# Fitting an antibody to the helical face of a phasin

A helical surface that mixes hydrocarbon with carboxylates and hydroxyls poses a double problem: a binder must cover the greasy parts while offering partners to the polar groups it takes out of water. Here that surface belonged to a phasin family protein from Bradyrhizobium, possibly a single domain of it, and the binder was an antibody Fv.

Target sequence: MKNQMVEVPRDVRELVAKTIDQTEKAFSFFFQQASLALPPSGDLALSFAEQNVATALEYARKLTAAHDMQEVVALQGDFLRKQIEHASKFMREFTPKP

Starting design: VH: QVQLQQSGPRLVRPSQTLSLTCAISGDSVSNNFAYWSWIRQSPSRGLEWLGRTGKKYFRPNEYAVSVKSRITVNPDTSRNQFTLQLNSVTPEDTALYYCARFKLKQRGSYFDYWGQGTLVTVSS VL: QSALTQPASVSGSPGQSITISCTGTSSDVGYSNGVTWYQQHPDKAPKVLLYYVNIRISGVSSRFSGSKSGNTASLTISGLQAEDQADYHCSSITRSRTVVFGGGTKLTVL

In silico complex, binder last:
């Protein structure tokens, strides 16, 4: 379902933004509860998950403001680059000896 | 190479606020795989963990119970630093103050980089 | 009062083995393996030796070893050398996600 030439109406953008805000609040509560439930050794993996969710929410917000497909493609590329960077940094923290 | 450079006054009067700054080079205060912490040391109490930064969106700062009512630790992303504010100090707050990075690892975590230390005297 | 109890001082002769204890509670040392040992020479910041009870930092001599039983963790230094003379601190991650330190132990090499 691709409508490349049509901007998203303002009312729809505002509804999506509110949905993203509610999703962020739900994840905030989830991560706070998870941190209390996991042993300290789980903090590295939890921090990786938190970073990924934060990046995904930021990406979702930027998509709601995109004006054309070129912006969407650029935002997708930026998102993928950030995910690769986060995964690389996580693997270095997970595997290298101190 | 990570380096932590401390700054702030060395003499503070009782009832005032102790403020210290820790500037970070070689890492980011926003590094999700670390916490940025304040620790102090005195002959009578040894090392005492005071608190650490949280995660902006998902986890709050944590503070030691002994100072929780008086302490604030704030990251500053634009200057790549973090601060300590300790309100209503008394002579018992006299100590050598360190900032430190608490590095997250698969099997636990430890303070791998420390600032140079700032000896803060609280006296009238 | 430090949250974790260490002996104030310990002494030994070169070549001997010594052990430094670190006693806490079921909410810290007994809660998890988040126990770390630091060495501190005069006028310097602490430097980590062991974390997760017994994992040595790269470059730390195998003369340093750690263990934990119940609420007590131990640092053992074998083959004691003059440069081992320093203060030694233990730390633990608590159930409430804070960090607590022991009072420190001054090791004297005779």
């Amino acid at each position: 379902m691709k409508n490349q030439m049509v901007e998203v109406p303002r009312d729809v953008r505002e509804l999506v933004a509110k949905t993203i805000d509610q999703t962020e609040k739900a994840f905030s509560f989830f991560f706070q509860q998870a941190s209390l439930a996991l042993p300290p050794s789980g903090d590295l993996a939890l921090s990786f998950a938190e970073q990924n969710v934060a990046t995904a929410l930021e990406y979702a917000r930027k998509l709601t403001a995109a004006h054309d497909m070129q912006e969407v493609v650029a935002l997708q590329g930026d998102f993928l680059r950030k995910q690769i960077e986060h995964a690389s940094k996580f693997m270095r923290e997970f595997t290298p000896k101190p | 190479q990570v380096q932590l450079q401390q700054s702030g006054p060395r003499l503070v009067r009782p009832s005032q606020t102790l403020s210290l700054t820790c500037a970070i080079s070689g890492d980011s205060v926003s590094n999700n795989f670390a916490y940025w912490s304040w620790i102090r040391q005195s002959p009578s109490r040894g090392l005492e963990w005071l608190g650490r930064t949280g995660k902006k969106y998902f986890r709050p700062n944590e503070y030691a119970v002994s100072v929780k009512s008086r302490i604030t630790v704030n990251p500053d992303t634009s200057r790549n630093q973090f601060t300590l504010q300790l309100n209503s100090v008394t002579p018992e707050d006299t100590a050598l103050y360190y900032c430190a990075r608490f590095k997250l690892k698969q099997r636990g975590s430890y303070f791998d980089y420390w600032g140079q230390g700032t000896l803060v005297t609280v006296s009238s | 009062q430090s949250a974790l109890t260490q002996p104030a001082s310990v002494s030994g002769s070169p070549g001997q083995s010594i052990t430094i204890s670190c006693t806490g509670t079921s909410s810290d040392v007994g809660y998890s393996n988040g126990v770390t040992w630091y060495q501190q020479h005069p006028d310097k910041a602490p430097k980590v030796l062991l974390y997760y009870v017994n994992i040595r930092i790269s470059g730390v001599s195998s003369r340093f070893s750690g263990s934990k039983s119940g609420n007590t963790a131990s640092l053992t230094i074998s083959g004691l050398q003059a440069e081992d003379q320093a203060d030694y601190h233990c730390s633990s991650i608590t159930r409430s996600r804070t960090v607590v330190f022991g009072g420190g132990t001054k090791l004297t090499v005779l």

Every structure, gain, loss and tie described here was computed rather than measured. Residues are numbered sequentially along each chain, not by an antibody convention.

At the start, all three heavy-chain CDR loops met the target's helices, while the light chain gathered around target Pro40.

## Trial 1: heavy N32L/F58Y and light Y31L

This combination was predicted to be detrimental. In CDR-H2, heavy Phe58 had lain against a largely nonpolar patch including target Phe27, Phe31, Val53 and Ala54. Tyrosine moved toward target Leu46 and hydrogen-bonded to Ser47, and the binder shifted. Heavy Leu32 preserved the asparagine's contacts, but light Leu31 lost target Pro40. No single mutation could be blamed.

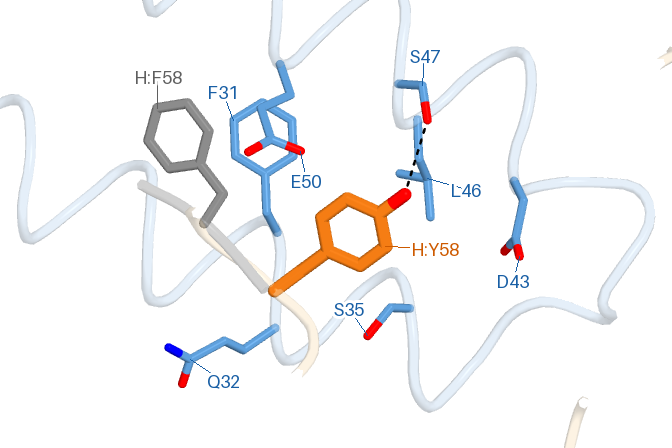
Heavy F58Y, with the old side chain gray, the new one orange, and target residues including Phe31, Leu46 and Ser47 blue. The close-ups each come from a single predicted structure, whose polar contacts are dashed; the text counts only contacts that most of the models share.

## Trial 2: heavy F58W/L104A/Q106M

Of the two, the starting design and this variant, the better predicted binder was the starting design, by far. The mutations enlarged the ring at heavy 58 and changed two CDR-H3 residues: Leu104, which had touched target Asp43 and Leu44, and Gln106, which had touched Phe94. Crowding or lost packing may have contributed, but the variant could not be placed reliably.

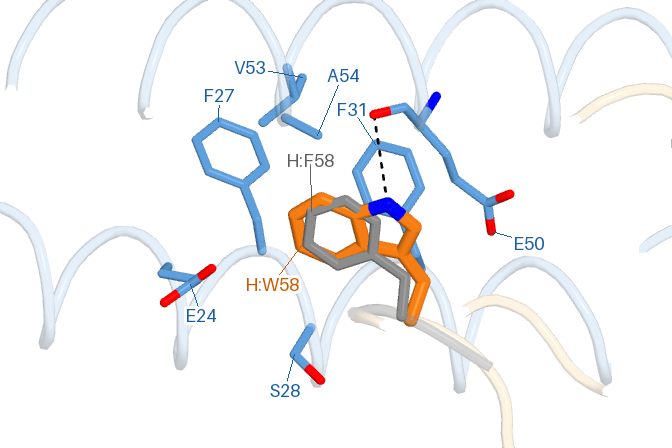
Heavy F58W with target Phe27, Phe31, Val53 and Ala54.

## Trial 3: heavy P60Q

By the model's reckoning, P60Q bound as well as the starting design. Glutamine gave up the proline's contact with target Gln32, while nearby heavy Lys56 and Tyr57 gained hydrogen bonds to target Glu50 and Glu24. Gains and losses apparently balanced, and the mutation was not kept.

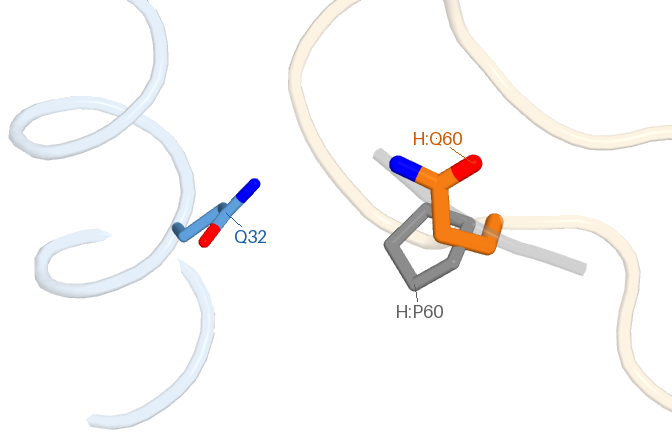
Heavy P60Q with target Gln32.

## Trial 4: heavy N32L and light Y31M/S58I

The computed verdict on these mutations was unfavorable. Heavy Leu32 retained the hydrogen bond to target Ser47, a backbone interaction that needs no polar side chain. Light 58 made no lasting contact in either form. Light Met31 and its neighbor Ser32 both lost target Pro40, suggesting that a flexible chain sat less well against proline than a flat ring had.

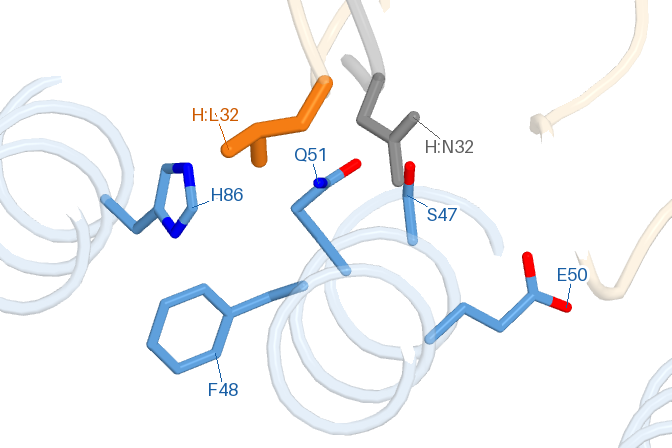
Heavy N32L with target Ser47, Phe48 and Gln51.

## Trial 5: heavy K105Y/G108L

Between this variant and the starting design, the prediction favored the starting design. In CDR-H3, Lys105 had only grazed the target, whereas tyrosine rested on target Leu44 and hydrogen-bonded to Glu93. However, heavy Leu104 lost that same leucine, and heavy Leu108 found no partner. Removing a positive charge or a flexible glycine may have outweighed the new contacts.

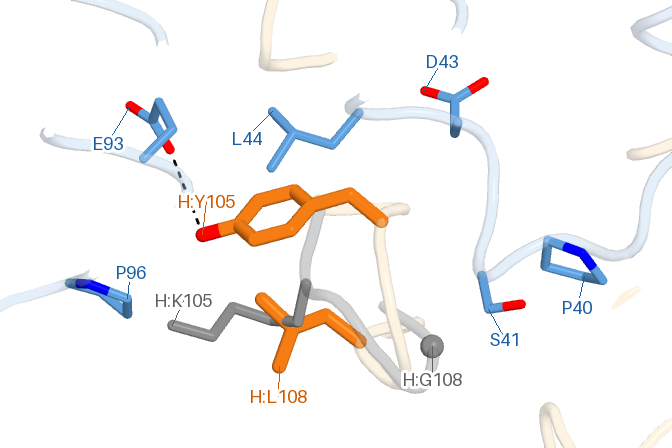
Heavy K105Y/G108L with target Leu44 and Glu93, the old binder overlaid on the new pose.

## Trial 6: heavy Q106I and light Y31V

As modelled, this variant bound more weakly than the starting design. Heavy Ile106 met target Phe94 as glutamine had. Light Val31 no longer held target Pro40, and light Ser32 lost it too, making the light-chain mutation the likelier, though unproven, cause.

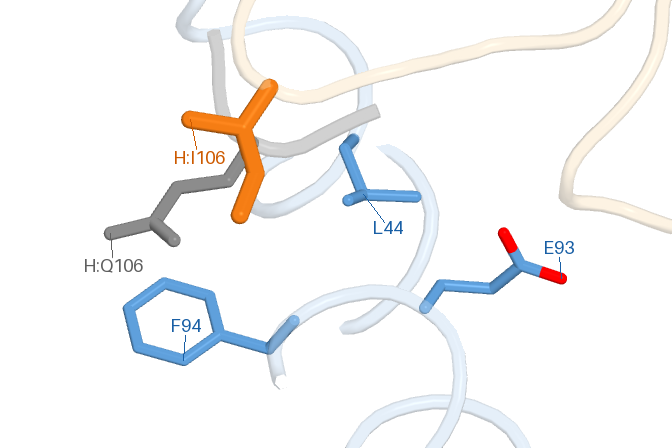
Heavy Q106I with target Leu44, Glu93 and Phe94.

## Trial 7: heavy N32T/F33K/F58L

The calculation judged this set detrimental. In CDR-H1, Phe33 had nestled among target Leu44, Ser47, Phe48, Lys89, Phe90 and Glu93. Lysine formed a salt bridge to target Glu93 but abandoned both aromatic neighbors, probably a poor exchange. Heavy Thr32 also lost target Gln51, heavy Leu58 moved toward target Leu46, and the binder shifted, so the causes were entangled.

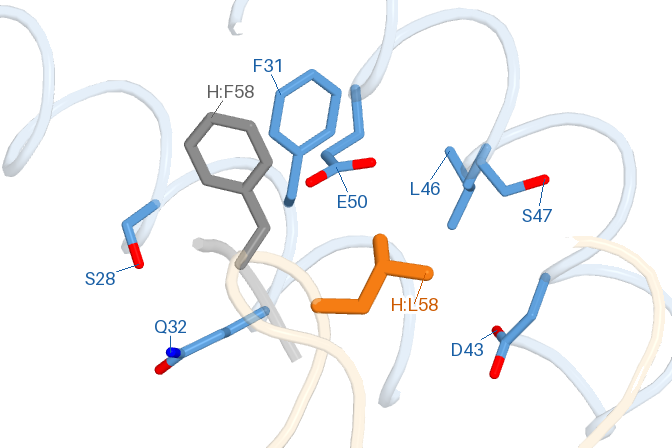
Heavy F58L with target Phe31, Asp43, Leu46 and Ser47.

## Trial 8: heavy F33W and light Y31R

Neither this variant nor the starting design emerged as the better predicted binder. Heavy Trp33 kept most of the phenylalanine's neighbors, including target Phe48 and Phe90, suggesting room for a larger aromatic ring. Light Arg31 exchanged contact with target Pro40 for a hydrogen bond to the backbone of target Leu36. Neither mutation was retained.

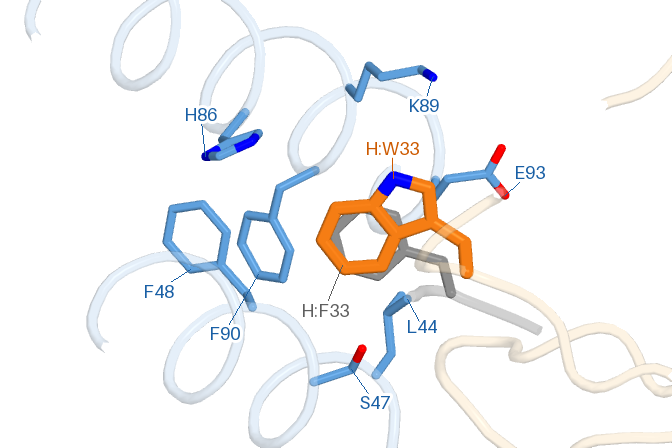
Heavy F33W with target Leu44, Phe48 and Phe90.

## Trial 9: heavy F58Y and light Y31H/S58D

This variant was expected to bind about as well as the starting design, which stayed in place. Heavy Tyr58 again hydrogen-bonded to target Ser47, light His31 lost target Pro40, and light Asp58 made no stable contact. New polar links, including a salt bridge from heavy Lys56 to target Glu24, may have compensated. Losing light Tyr31 thus did not always mean a net loss.

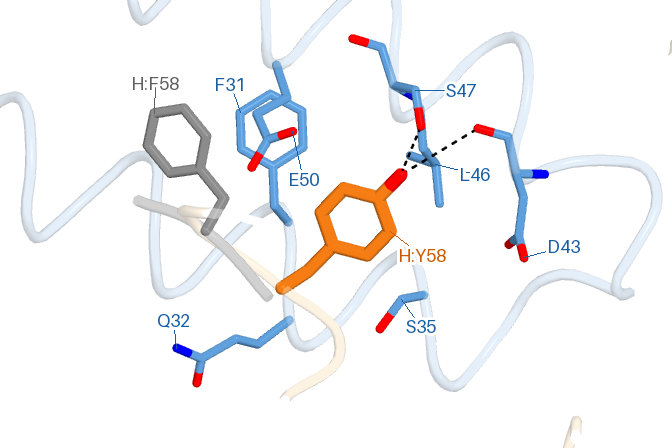
Heavy F58Y with target Phe31, Ser35, Ser47 and Glu50.

## Trial 10: heavy N31T and light R97D

This pair was predicted to be severely detrimental. In CDR-L3, Arg97 had hydrogen-bonded to the backbone of target Ser35 and Leu38 and leaned on Pro40. Aspartate is shorter and cannot donate to carbonyls, and it might also repel target Asp43. Heavy Asn31, a partner of target Lys89, changed as well, and no trustworthy pose was available to separate the effects.

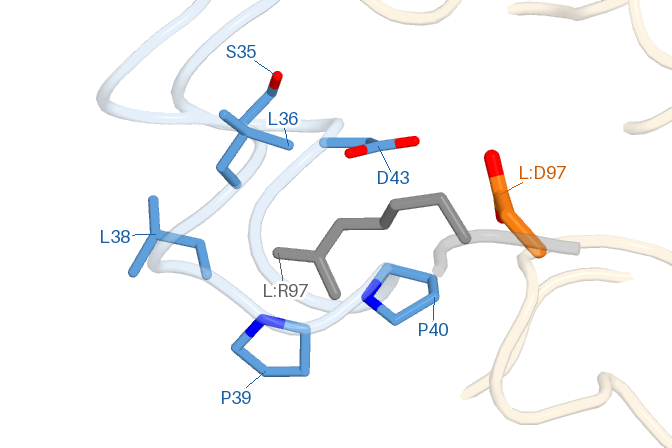
Light R97D with target Ser35, Leu38, Pro40 and Asp43.

## Trial 11: heavy Y35R/R107K

Of the starting design and this variant, the better predicted binder was the variant. In CDR-H1, Tyr35 had merely brushed target Asp43, whereas arginine hydrogen-bonded to target Ser47. A long, cationic donor plausibly suited a serine flanked by Asp43 and Glu50. Heavy Lys107 just reached target Ser41, where arginine had made no lasting contact. The mutations were not tested separately, and both were carried forward.

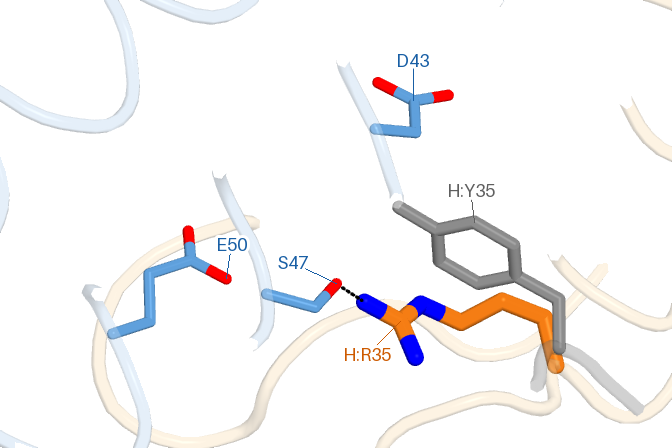
Heavy Y35R with target Asp43, Ser47 and Glu50.

## Trial 12: heavy L104P

By the model's estimate, L104P bound more weakly than the best design so far, now the Y35R/R107K variant. Proline kept target Asp43 and added Leu44, so local packing did not explain the decline. Its constrained backbone may have disturbed neighboring loops, since heavy Arg35 lost its hydrogen bond to target Ser47.

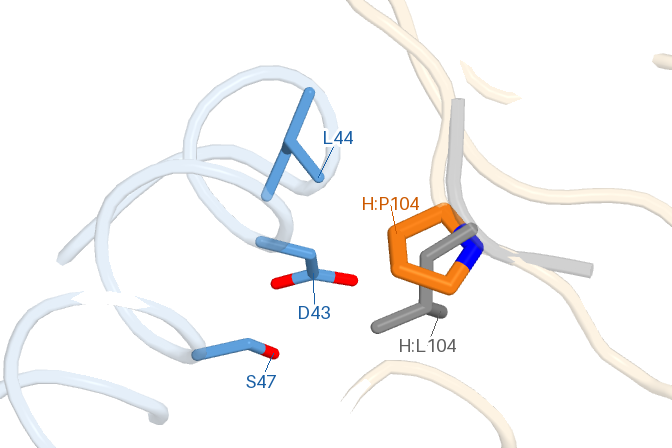
Heavy L104P with target Asp43, Leu44 and Ser47.

## Trial 13: heavy F33M

F33M was computed to be harmful. Methionine still touched target Leu44 and Phe48 but let go of Ser47, Lys89, Phe90 and Erstwhile partner Glu93. Salt bridges gained elsewhere did not make up the difference. This single mutation suggested that the site needed the breadth of a ring as well as hydrophobicity.

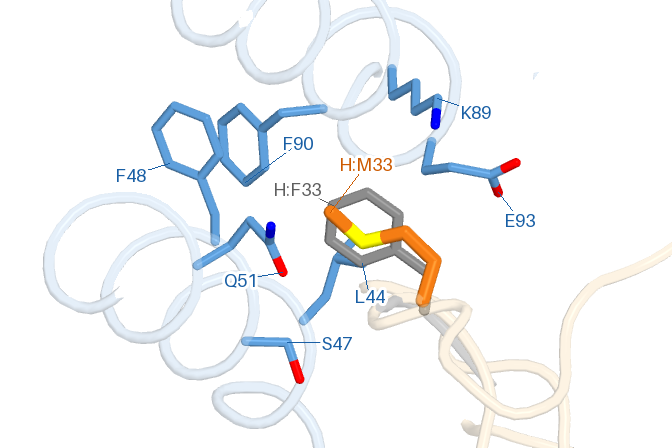
Heavy F33M with target Leu44, Phe48, Lys89 and Phe90.

## Trial 14: heavy N32L/L104W

Set against this variant, the best design so far was much the better predicted binder. Heavy Asn32 had been hydrogen-bonding to the backbone of target Ser47, which a leucine side chain cannot do. Tryptophan added bulk where heavy Leu104 had met target Asp43. Either could have hurt, but the model gave no dependable structure to show how.

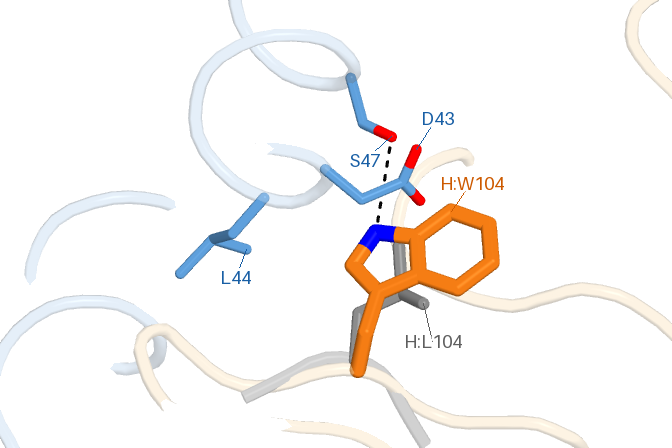
Heavy L104W with target Asp43, Leu44 and Ser47.

## Trial 15: heavy F58L

The model rated F58L a stronger binder than the best design so far. Leucine kept target Phe31 and Glu50 but left Phe27, Val53 and Ala54 for Leu46 and Ser47. Heavy Lys55 and Lys56 gained salt bridges to target Glu50 and Glu24, respectively, so the smaller side chain may have let CDR-H2 settle against these acids. The mutation, part of a losing combination in trial 7, was carried forward.

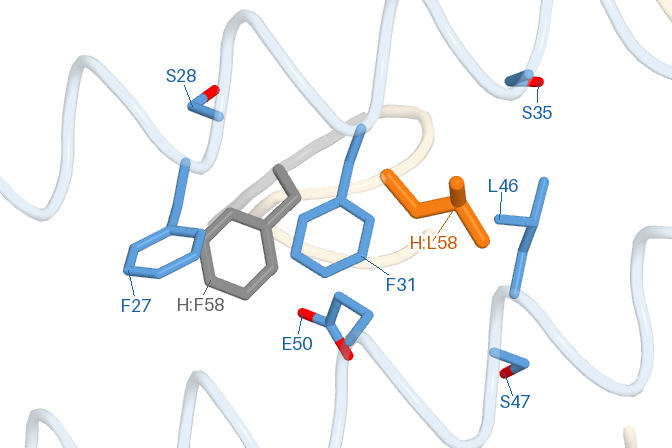
Heavy F58L with target Phe27, Phe31, Leu46 and Glu50.

## Trial 16: heavy Y57P/Q106R

The predicted effect of this pair was inconsequential. Heavy Pro57 still touched target Glu24 and Ala54 but lacked the tyrosine's hydrogen bonds, and both recent lysine salt bridges disappeared. Perhaps offsetting this, heavy Leu58 reached target Ser28 and Val53, and heavy Arg106 met target Pro96 as well as Phe94. The design from trial 15 remained the reference.

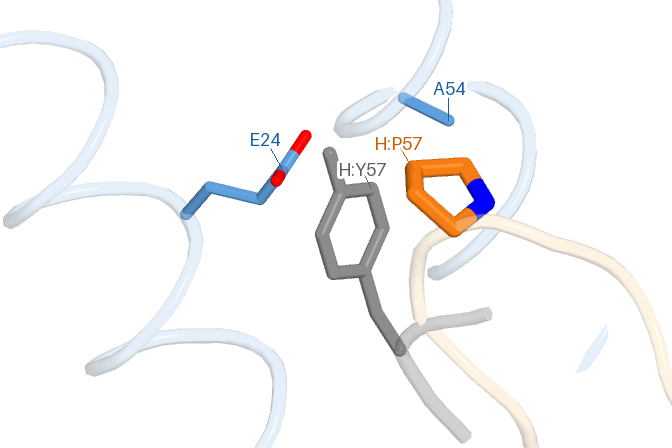
Heavy Y57P with target Glu24 and Ala54, the old binder overlaid on the new pose.

## Trial 17: heavy Y57P/L58F/Q106R

Of this variant and the best design so far, the variant was predicted to bind better. Heavy Phe58 left target Leu46 and Ser47 and spread across Glu24, Phe27, Ser28, Phe31, Glu50, Val53 and Ala54. Heavy Pro57 lay against target Glu24 and Ala54, heavy Arg106 kept target Phe94, and heavy Arg59 regained its salt bridge to target Glu50.

Only heavy 58 distinguished this variant from that of trial 16. Phenylalanine therefore appeared preferable alongside Pro57 and Arg106, although leucine had won alongside Tyr57 and Gln106. The adjacent proline may have shaped the loop to present the ring. All three mutations were kept.

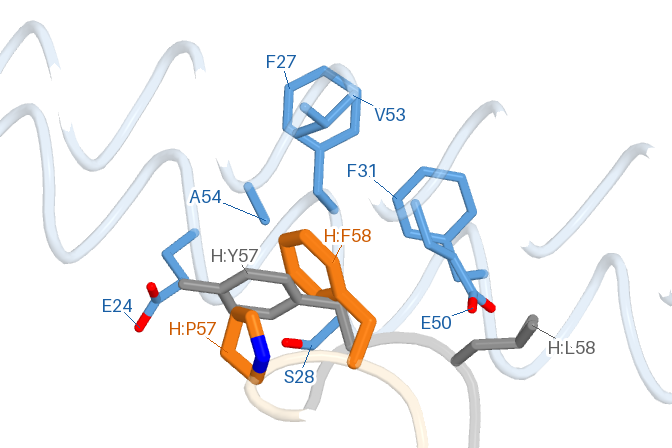
Heavy Y57P/L58F with target Glu24, Phe27, Phe31, Val53 and Ala54.

## The design carrying heavy Y35R/Y57P/Q106R/R107K

The best design overall came from trial 17. It was predicted to bind far better than the start, with a confidently modelled interface and an unchanged light chain.

Final design: VH: QVQLQQSGPRLVRPSQTLSLTCAISGDSVSNNFARWSWIRQSPSRGLEWLGRTGKKPFRPNEYAVSVKSRITVNPDTSRNQFTLQLNSVTPEDTALYYCARFKLKRKGSYFDYWGQGTLVTVSS VL: QSALTQPASVSGSPGQSITISCTGTSSDVGYSNGVTWYQQHPDKAPKVLLYYVNIRISGVSSRFSGSKSGNTASLTISGLQAEDQADYHCSSITRSRTVVFGGGTKLTVL

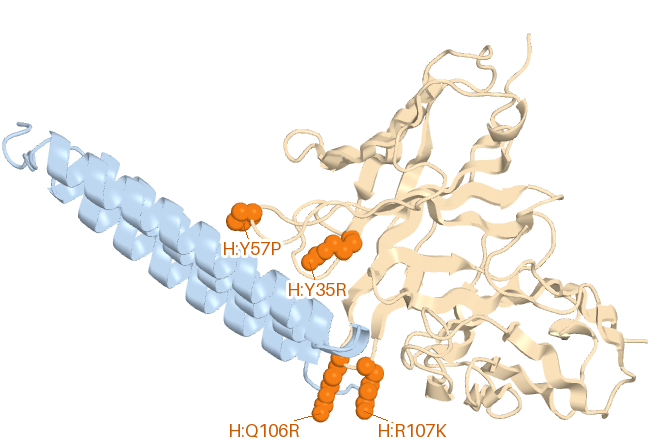
The final complex, with the target pale blue, the binder pale orange, and side chains that differ from the start as orange spheres.

## What this target wants

The predictions favored two hydrophobic anchors. Heavy 33 did best with an aromatic ring against target Leu44, Phe48 and Phe90. Heavy 58 covered target Phe31, and its best side chain depended on context: leucine with heavy Tyr57 and Gln106 or, better still, phenylalanine with Pro57 and Arg106.

Around these anchors, the favored design placed cationic donors: heavy Arg35 at target Ser47, heavy Arg59 at target Glu50, heavy Lys103 at target Glu93, and light Arg97 at target Asp43 and the backbone preceding Pro40. Light Tyr31 covered that proline, and heavy Leu104 rested on target Leu44.

The predictions argued against flexible chains at heavy 33 and proline at heavy 104. On evidence from combined mutations only, they also discouraged alanine or tryptophan at heavy 104, replacing heavy Asn32, aliphatic residues at light 31, and an acid at light 97.